Side-chain preferences of a minibinder against HypA

The edge of a β-sheet offers backbone hydrogen bonds to almost any extended strand, so a selective partner must also suit the side chains around it. At the site considered here, on the hydrogenase maturation factor HypA from Bacillota, a strand lies beside a helix that mixes charged, polar and hydrophobic groups. A binder has to cover the nonpolar surface without leaving the polar groups short of partners.

Target sequence: MHELAVTEGMLKVVLRHAELNRAKQVVAITLQIGEMTDIVDEWLRRYFDYLSRGTIAEGAEITIRRTPAVFCCEDCGAEYVVNIKAGDGFSCPECGTNKVDLVSGREFLVQELKVI

Starting binder sequence: EVQIIKAKLYDIKGYKVLLFYSDNGQMLNFEIKNYEIYIRADKDGRAIIEVYRNDDDDELVYTLEFEYSADDDNKEFAEKMVDLAEKVVKKVQ

This is the structural model for those sequences.
């Protein structure tokens, strides 16, 4: 139910901004979602459909742009993508150290709205 | 007509400020303590701040309409609005 809470929070933000902008309808929402968030697209879409009923966002097209899990090695400065679904380790592929930092992949935010 | 509203995330004074912008103006939201802040400024020089208490009811606890006519870019707008929001939250507490 992690997806329910984040979907509810996103919709609240969208609706408040749409209302302040005096929009009649939200027709599209583009989301940036990092691979490290454990958010499943199908569940997010299902929760959005449920939560948006009766609001000006009902029926809005949801576009999800995934951002990769990118780490930076503290020892050599290499930036590299980790395939979380493949279960890869997080160690630096150049020098093997575990001293690495996550630099992207935890995003969950609205990138764009289309309203009328 | 369809209006496109783009968003960008800023880190200002440790706050994560989500800014929405279009040809019609600038809007933003972020959190201070247990309050959610929403601010909109249109190109006509009119602005509004709304403060919600982040609780079960998401209660609106403060609102003010004000004039904002500066020709600021998105980051400058966000920086000024963070300063305003800090003053408002201090009053609401």
């Amino acid at each position: 139910m992690h997806e329910l809470a984040v979907t509810e929070g996103m919709l609240k933000v969208v609706l408040r901004h749409a209302e302040l902008n005096r929009a009649k309808q939200v027709v599209a929402i583009t989301l940036q979602i990092g691979e490290m968030t454990d958010i499943v697209d199908e569940w997010l879409r299902r929760y959005f459909d449920y939560l948006s009923r009766g609001t000006i966002a009902e029926g809005a097209e949801i576009t999800i742009r995934r951002t990769p899990a990118v780490f930076c090695c503290e020892d050599c400065g290499a930036e590299y993508v980790v395939n979380i679904k493949a279960g890869d380790g997080f160690s630096c592929p150049e020098c093997g150290t575990n001293k690495v930092d996550l630099v992207s992949g935890r995003e969950f935010l609205v990138q764009e709205l289309k309203v009328i | 007509e369809v209006q496109i509203i783009k968003a960008k995330l800023y880190d200002i004074k440790g706050y994560k400020v989500l800014l929405f912008y279009s040809d019609n103006g600038q809007m933003l939201n972020f959190e201070i303590k247990n309050y959610e802040i929403y601010i909109r400024a249109d190109k006509d020089g009119r602005a509004i701040i709304e403060v919600y208490r982040n609780d079960d009811d998401d209660e609106l606890v403060y609102t003010l309409e004000f004039e904002y006519s500066a020709d600021d870019d998105n980051k400058e707008f966000a920086e000024k609005m963070v300063d305003l929001a800090e003053k408002v939250v201090k009053k609401v507490q």

All structures and binding effects described here were computed, and are plausible estimates rather than measurements.

In the starting model, the binder's first strand paired with the target's backbone at Q111, L113 and V115. Binder residues F20, M27, N29, Y38, R40 and Y52 faced the target helix, which presented V13, R16, H17, L20 and N21, while binder D58 formed a salt bridge with target K12. Every substitution below was made in the binder, and each trial was built on and compared with the running best.

1. E36R and R40Y, both in the fourth strand, were together predicted to bind far more weakly. E36 had only grazed target R16, and the arginine replacing it found no stable partner. Y40 still lay against target L20 but lost the hydrogen bond to its backbone. Binder E50 gained a salt bridge to target R16, while N29 and Y38 lost their packing on target H17, and Y52 on target R16. A positive charge near a basic helix may have been unfavorable, but the two effects could not be separated. The starting design was retained.

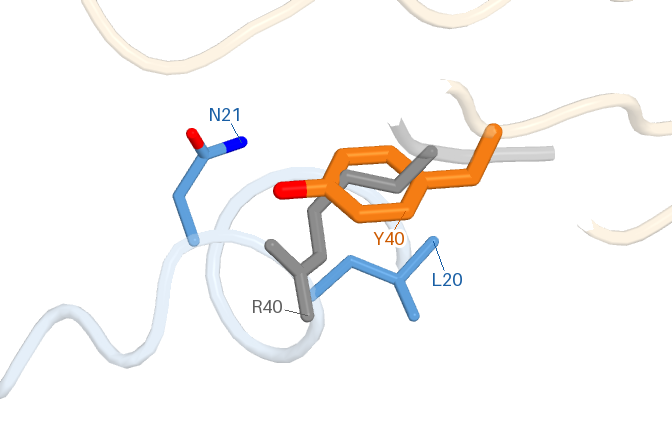
R40Y beside target L20 and N21, with the old side chain in gray, the new one in orange and target residues in blue. Only one of the repeated predictions is pictured each time, with dashes for its possible hydrogen bonds; the text follows the consensus of the predictions, so the two can differ.

2. N24K, in a loop, left predicted binding essentially unchanged and was not kept. Neither asparagine nor lysine made lasting contact with the target, so the added charge presumably lay too far away to matter.

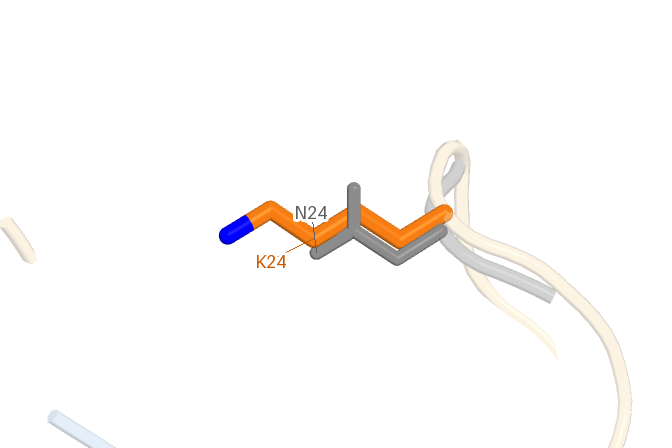
N24K, with no target residue close enough to be drawn.

3. L28T, in the third strand, was predicted to bind worse and was discarded. Both side chains only brushed target H17, so the contacts did not explain the loss. The larger, more hydrophobic leucine may have supported the binder's own fold.

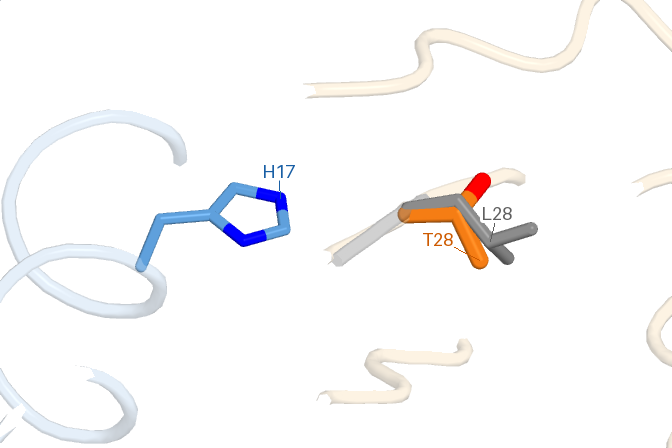
L28T near target H17.

4. A7E, in the first strand, was predicted to be severely damaging and was dropped. Alanine had paired with the backbone of target Q111 and rested against that residue. With glutamate, no reliable bound arrangement emerged. A long, charged side chain probably could not be accommodated so near the paired backbones.

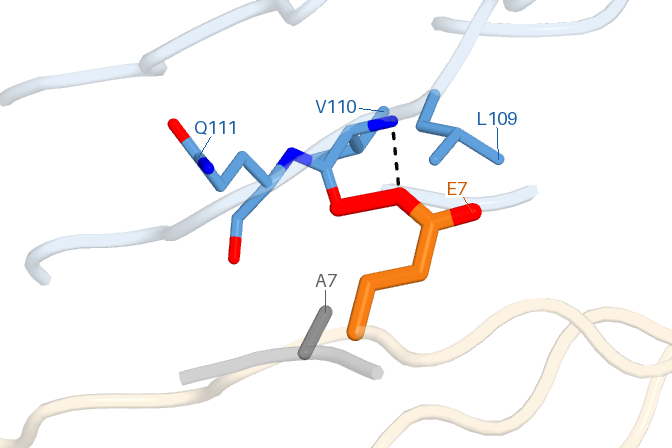
A7E beside target L109, V110 and Q111.

5. I5L, also in the first strand, was predicted to bind better and became the running best. The backbone hydrogen bond to target L113 persisted, while the side chain shifted its packing from target V115 to L113. Binder R40 gained a hydrogen bond to target N21 and E50 settled against target L20, although F20 lost contact with target V13. Leucine branches one carbon further from the backbone than isoleucine, a shape that may have seated the binder better against both strand and helix.

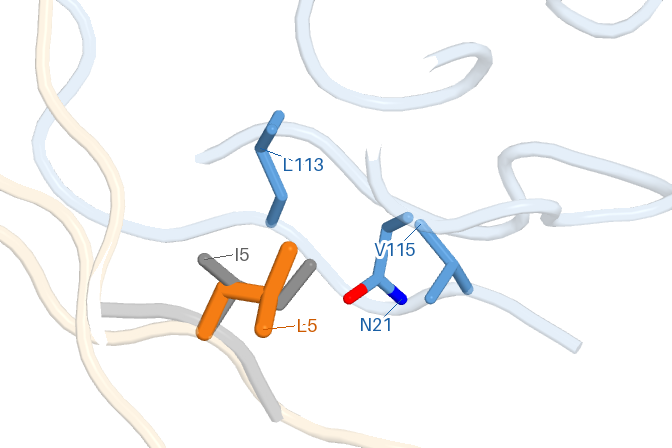
I5L among target N21, L113 and V115.

6. Q3L, near the start of the first strand, came out level in the prediction and was not adopted. Glutamine had hydrogen-bonded to target N21, whereas leucine packed against target V115, and both maintained the backbone pairing with V115. The polar and hydrophobic contacts appeared to be of similar value.

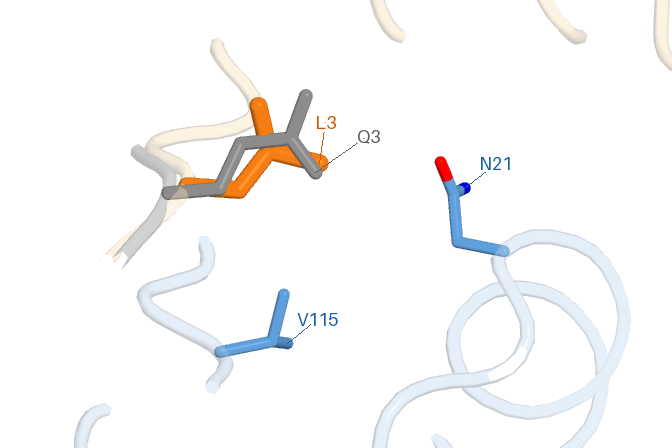
Q3L beside target N21 and V115.

7. R40H was expected to reduce affinity sharply, and the running best stood. Arginine had lain across target L20 and N21 and hydrogen-bonded to the latter. Histidine touched L20 and bonded to its backbone but no longer engaged N21. A short, rigid ring may have fitted this part of the helix less well than a flexible chain.

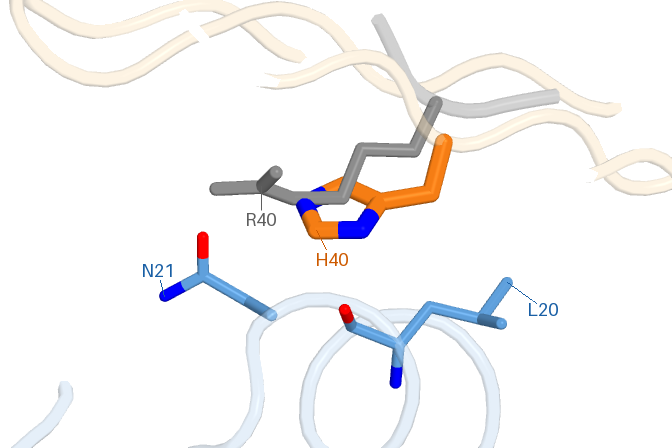
R40H beside target L20 and N21.

8. E36H came out far behind in the prediction and was set aside. In the running best, E36 formed salt bridges with target K12 and R16, whereas histidine made no persistent contact. Binder R40 also left target N21 and approached the like-charged target R22, and E50 lost its contact with target L20. An acid at position 36 probably helped to align the binder on the basic helix, consistent with the result for the pair containing E36R.

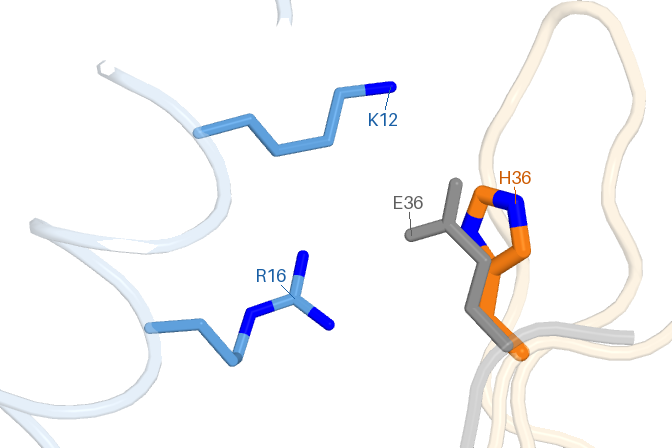
E36H near target K12 and R16.

9. R40L was predicted to bind much worse and was also discarded. Arginine had supplied packing on target L20 and N21 and a hydrogen bond to N21, but the leucine variant could not be placed on the target with confidence. A branched, nonpolar side chain may have suited this partly polar surface poorly, although there were no dependable contacts to show why.

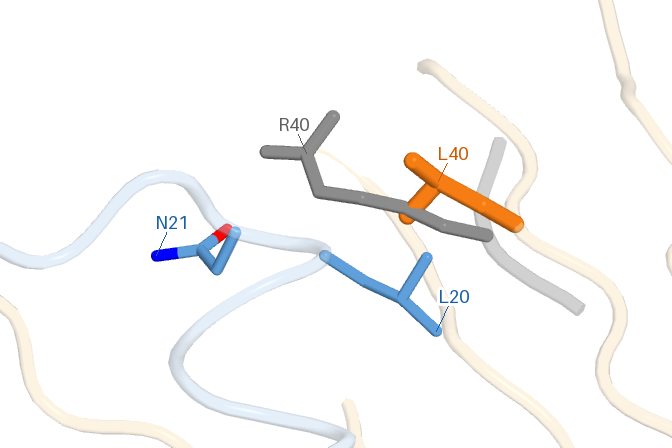
R40L beside target L20 and N21.

10. A7S was expected to enhance affinity and joined I5L in the running best. Serine preserved alanine's backbone pairing and packing with target Q111 and added hydrogen bonds to the backbone of target V110 and Q111. Binder I48 also came into contact with target L20. Unlike glutamate, serine was apparently small enough to fit while offering a hydroxyl to the strand edge.

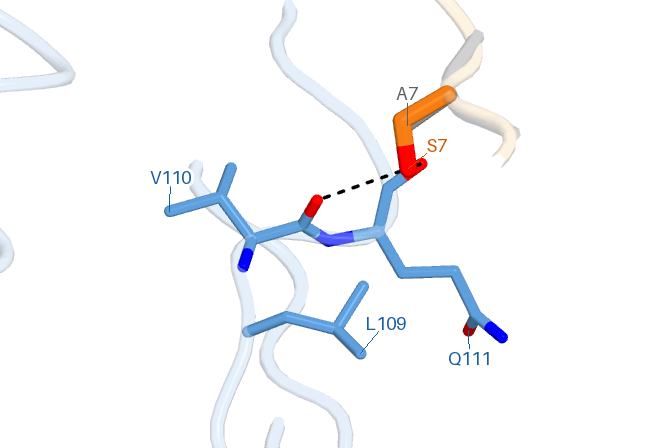
A7S beside target L109, V110 and Q111.

11. L5I, a return to the original residue, was predicted to bind more weakly, so leucine stayed. Packing moved back from target L113 to V115 with the backbone bond intact, and binder I48 lost target L20. New contacts of binder Q3, I4 and L9 with target V115, K114 and L109, respectively, evidently did not compensate. The preference for leucine thus held with either alanine or serine at position 7.

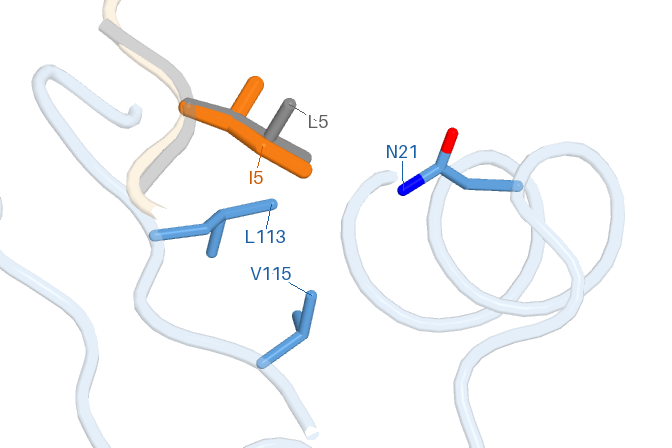
L5I among target N21, L113 and V115.

12. Q3L and M27S together were predicted to bind more tightly, and both entered the running best. L3 again exchanged a hydrogen bond to target N21 for packing on target V115. In the third strand, methionine had lain against target H17 and N21, whereas serine hydrogen-bonded to H17. Binder L5 now reached target N21 and Y38 reached target L20, which I48 and E50 no longer touched. Because Q3L alone had been neutral in an earlier background, the serine plausibly contributed, but it was never tested by itself.

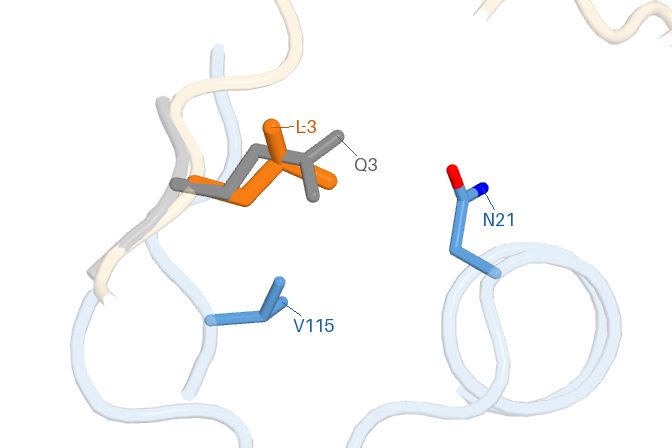
Q3L beside target N21 and V115.

13. E1D and N29V together were predicted to be strongly damaging, and neither was kept. The terminal residue only skimmed target V115 and I116 in either form. In the third strand, valine packed against target V13 and H17 but could not reproduce asparagine's hydrogen bond to H17. Binder Y38, R40 and D58 lost packing on target H17, N21 and K12, respectively, although L3 gained contact with target N21 and E36 a salt bridge to target K12. Depriving the imidazole of a polar partner seemed the likelier cause, though N29V was not isolated.

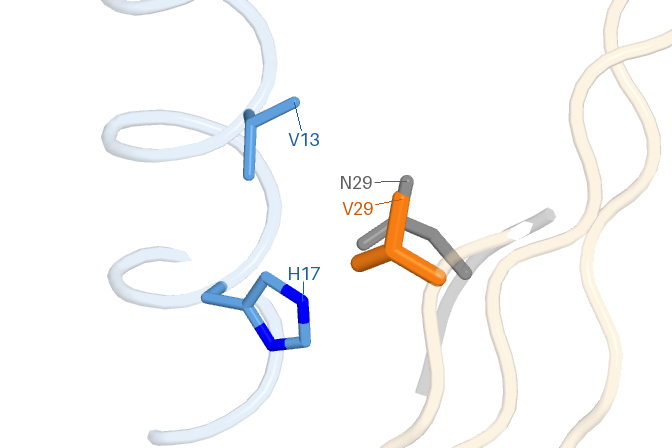
N29V beside target V13 and H17.

14. Y38H and R40A, both in the fourth strand, were predicted to be tolerated, without displacing the running best. H38 retained tyrosine's packing on target R16 and L20 but not on H17. A40 touched only target L20, giving up arginine's hydrogen bonds to the L20 backbone and to N21. Binder S27 gained a bond to target N21, which may have compensated. Arginine was therefore dispensable in this setting, and its lost hydrogen bonds were unlikely to be the whole explanation for the earlier results at position 40.

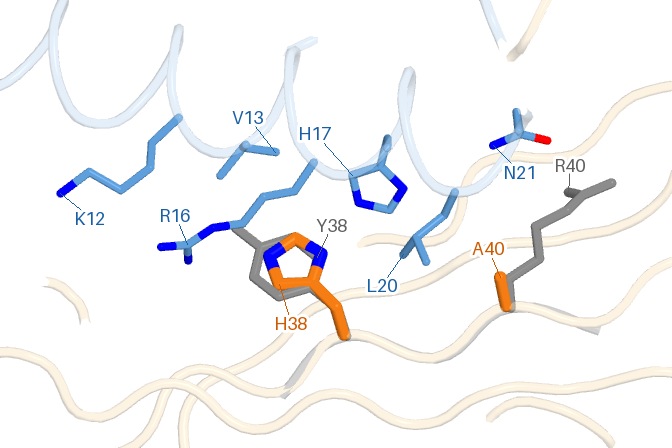
Y38H and R40A along target K12, V13, R16, H17, L20 and N21.

15. L5Y and R40Q together made little difference to predicted affinity and were not carried forward. Y5 kept the backbone bond to target L113 and the contact with target N21, but packed on V115 in place of L113. Q40 preserved arginine's packing and its hydrogen bond to target N21, losing the bond to the L20 backbone. Binder S27 bonded to target N21 and E50 met target L20, while L3 and D58 lost packing on target V115 and K12. A flexible, neutral amide seemed able to do much of arginine's work, although opposing effects of the two substitutions could not be excluded.

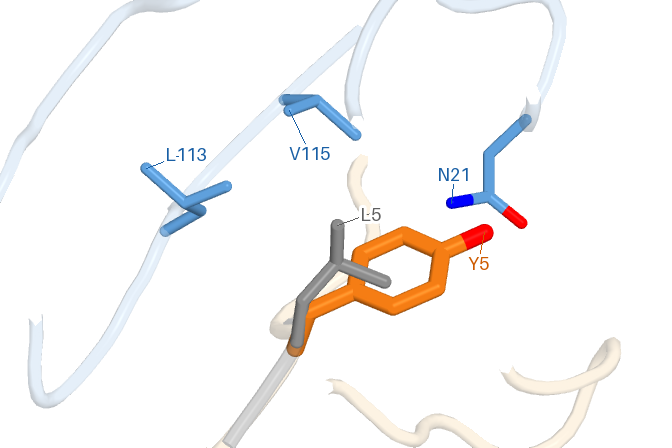
L5Y among target N21, L113 and V115.

16. L3Q and L18E together were predicted to bind about as well as the running best, which was retained. Q3 recovered its hydrogen bond to target N21 at the expense of packing on target V115. Position 18, in the second strand, remained at the fringe of target V13 and V110, which may explain why a charge was accepted there. Binder L9 gained contact with target L109, while L5 lost target N21, Y38 lost target L20 and R40 lost its bond to the L20 backbone.

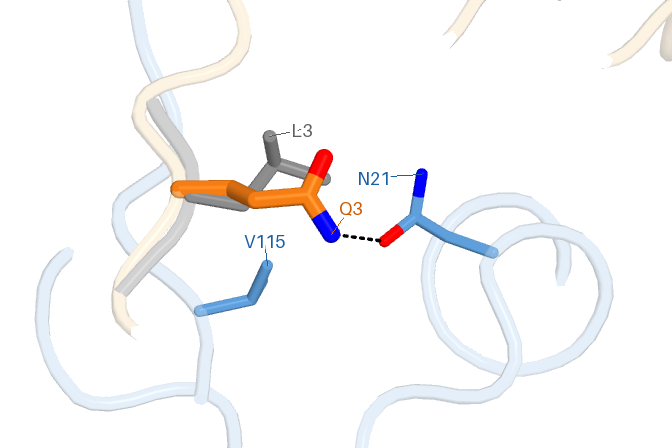
L3Q beside target N21 and V115.

The best design overall was that of trial 12, carrying Q3L, I5L, A7S and M27S. It was predicted to bind far better than the starting design, and its interface was modelled with confidence.

Final binder sequence: EVLILKSKLYDIKGYKVLLFYSDNGQSLNFEIKNYEIYIRADKDGRAIIEVYRNDDDDELVYTLEFEYSADDDNKEFAEKMVDLAEKVVKKVQ

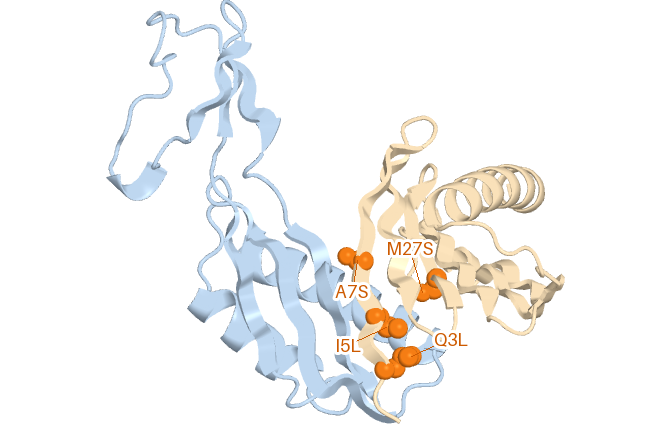
The final complex, with the target in pale blue, the binder in pale orange and side chains that differ from the start as orange spheres.

Along the target strand, the predictions favored backbone pairing through binder positions 3, 5 and 7. Position 7 did best with a small hydroxyl-bearing side chain and poorly with glutamate. At position 5, leucine packed on target L113 was preferred to isoleucine, while position 3 accepted glutamine or leucine. Binder V2, I4 and F20 supplied further packing but were not varied.

Against the helix, the predictions favored polar partners for target H17 at binder positions 27 and 29, although that evidence came from paired substitutions. They also favored glutamate at position 36, near target K12 and R16, even though its salt bridges did not appear in every model. Binder Y38 and Y52 covered target R16, and D58 paired with target K12. Position 40, over target L20 and N21, suited arginine and accepted glutamine or alanine alongside other changes. The substitutions to avoid, on these predictions, were histidine or leucine at position 40, loss of the acid at 36, threonine at 28 and, less certainly, tyrosine at 40 or valine at 29.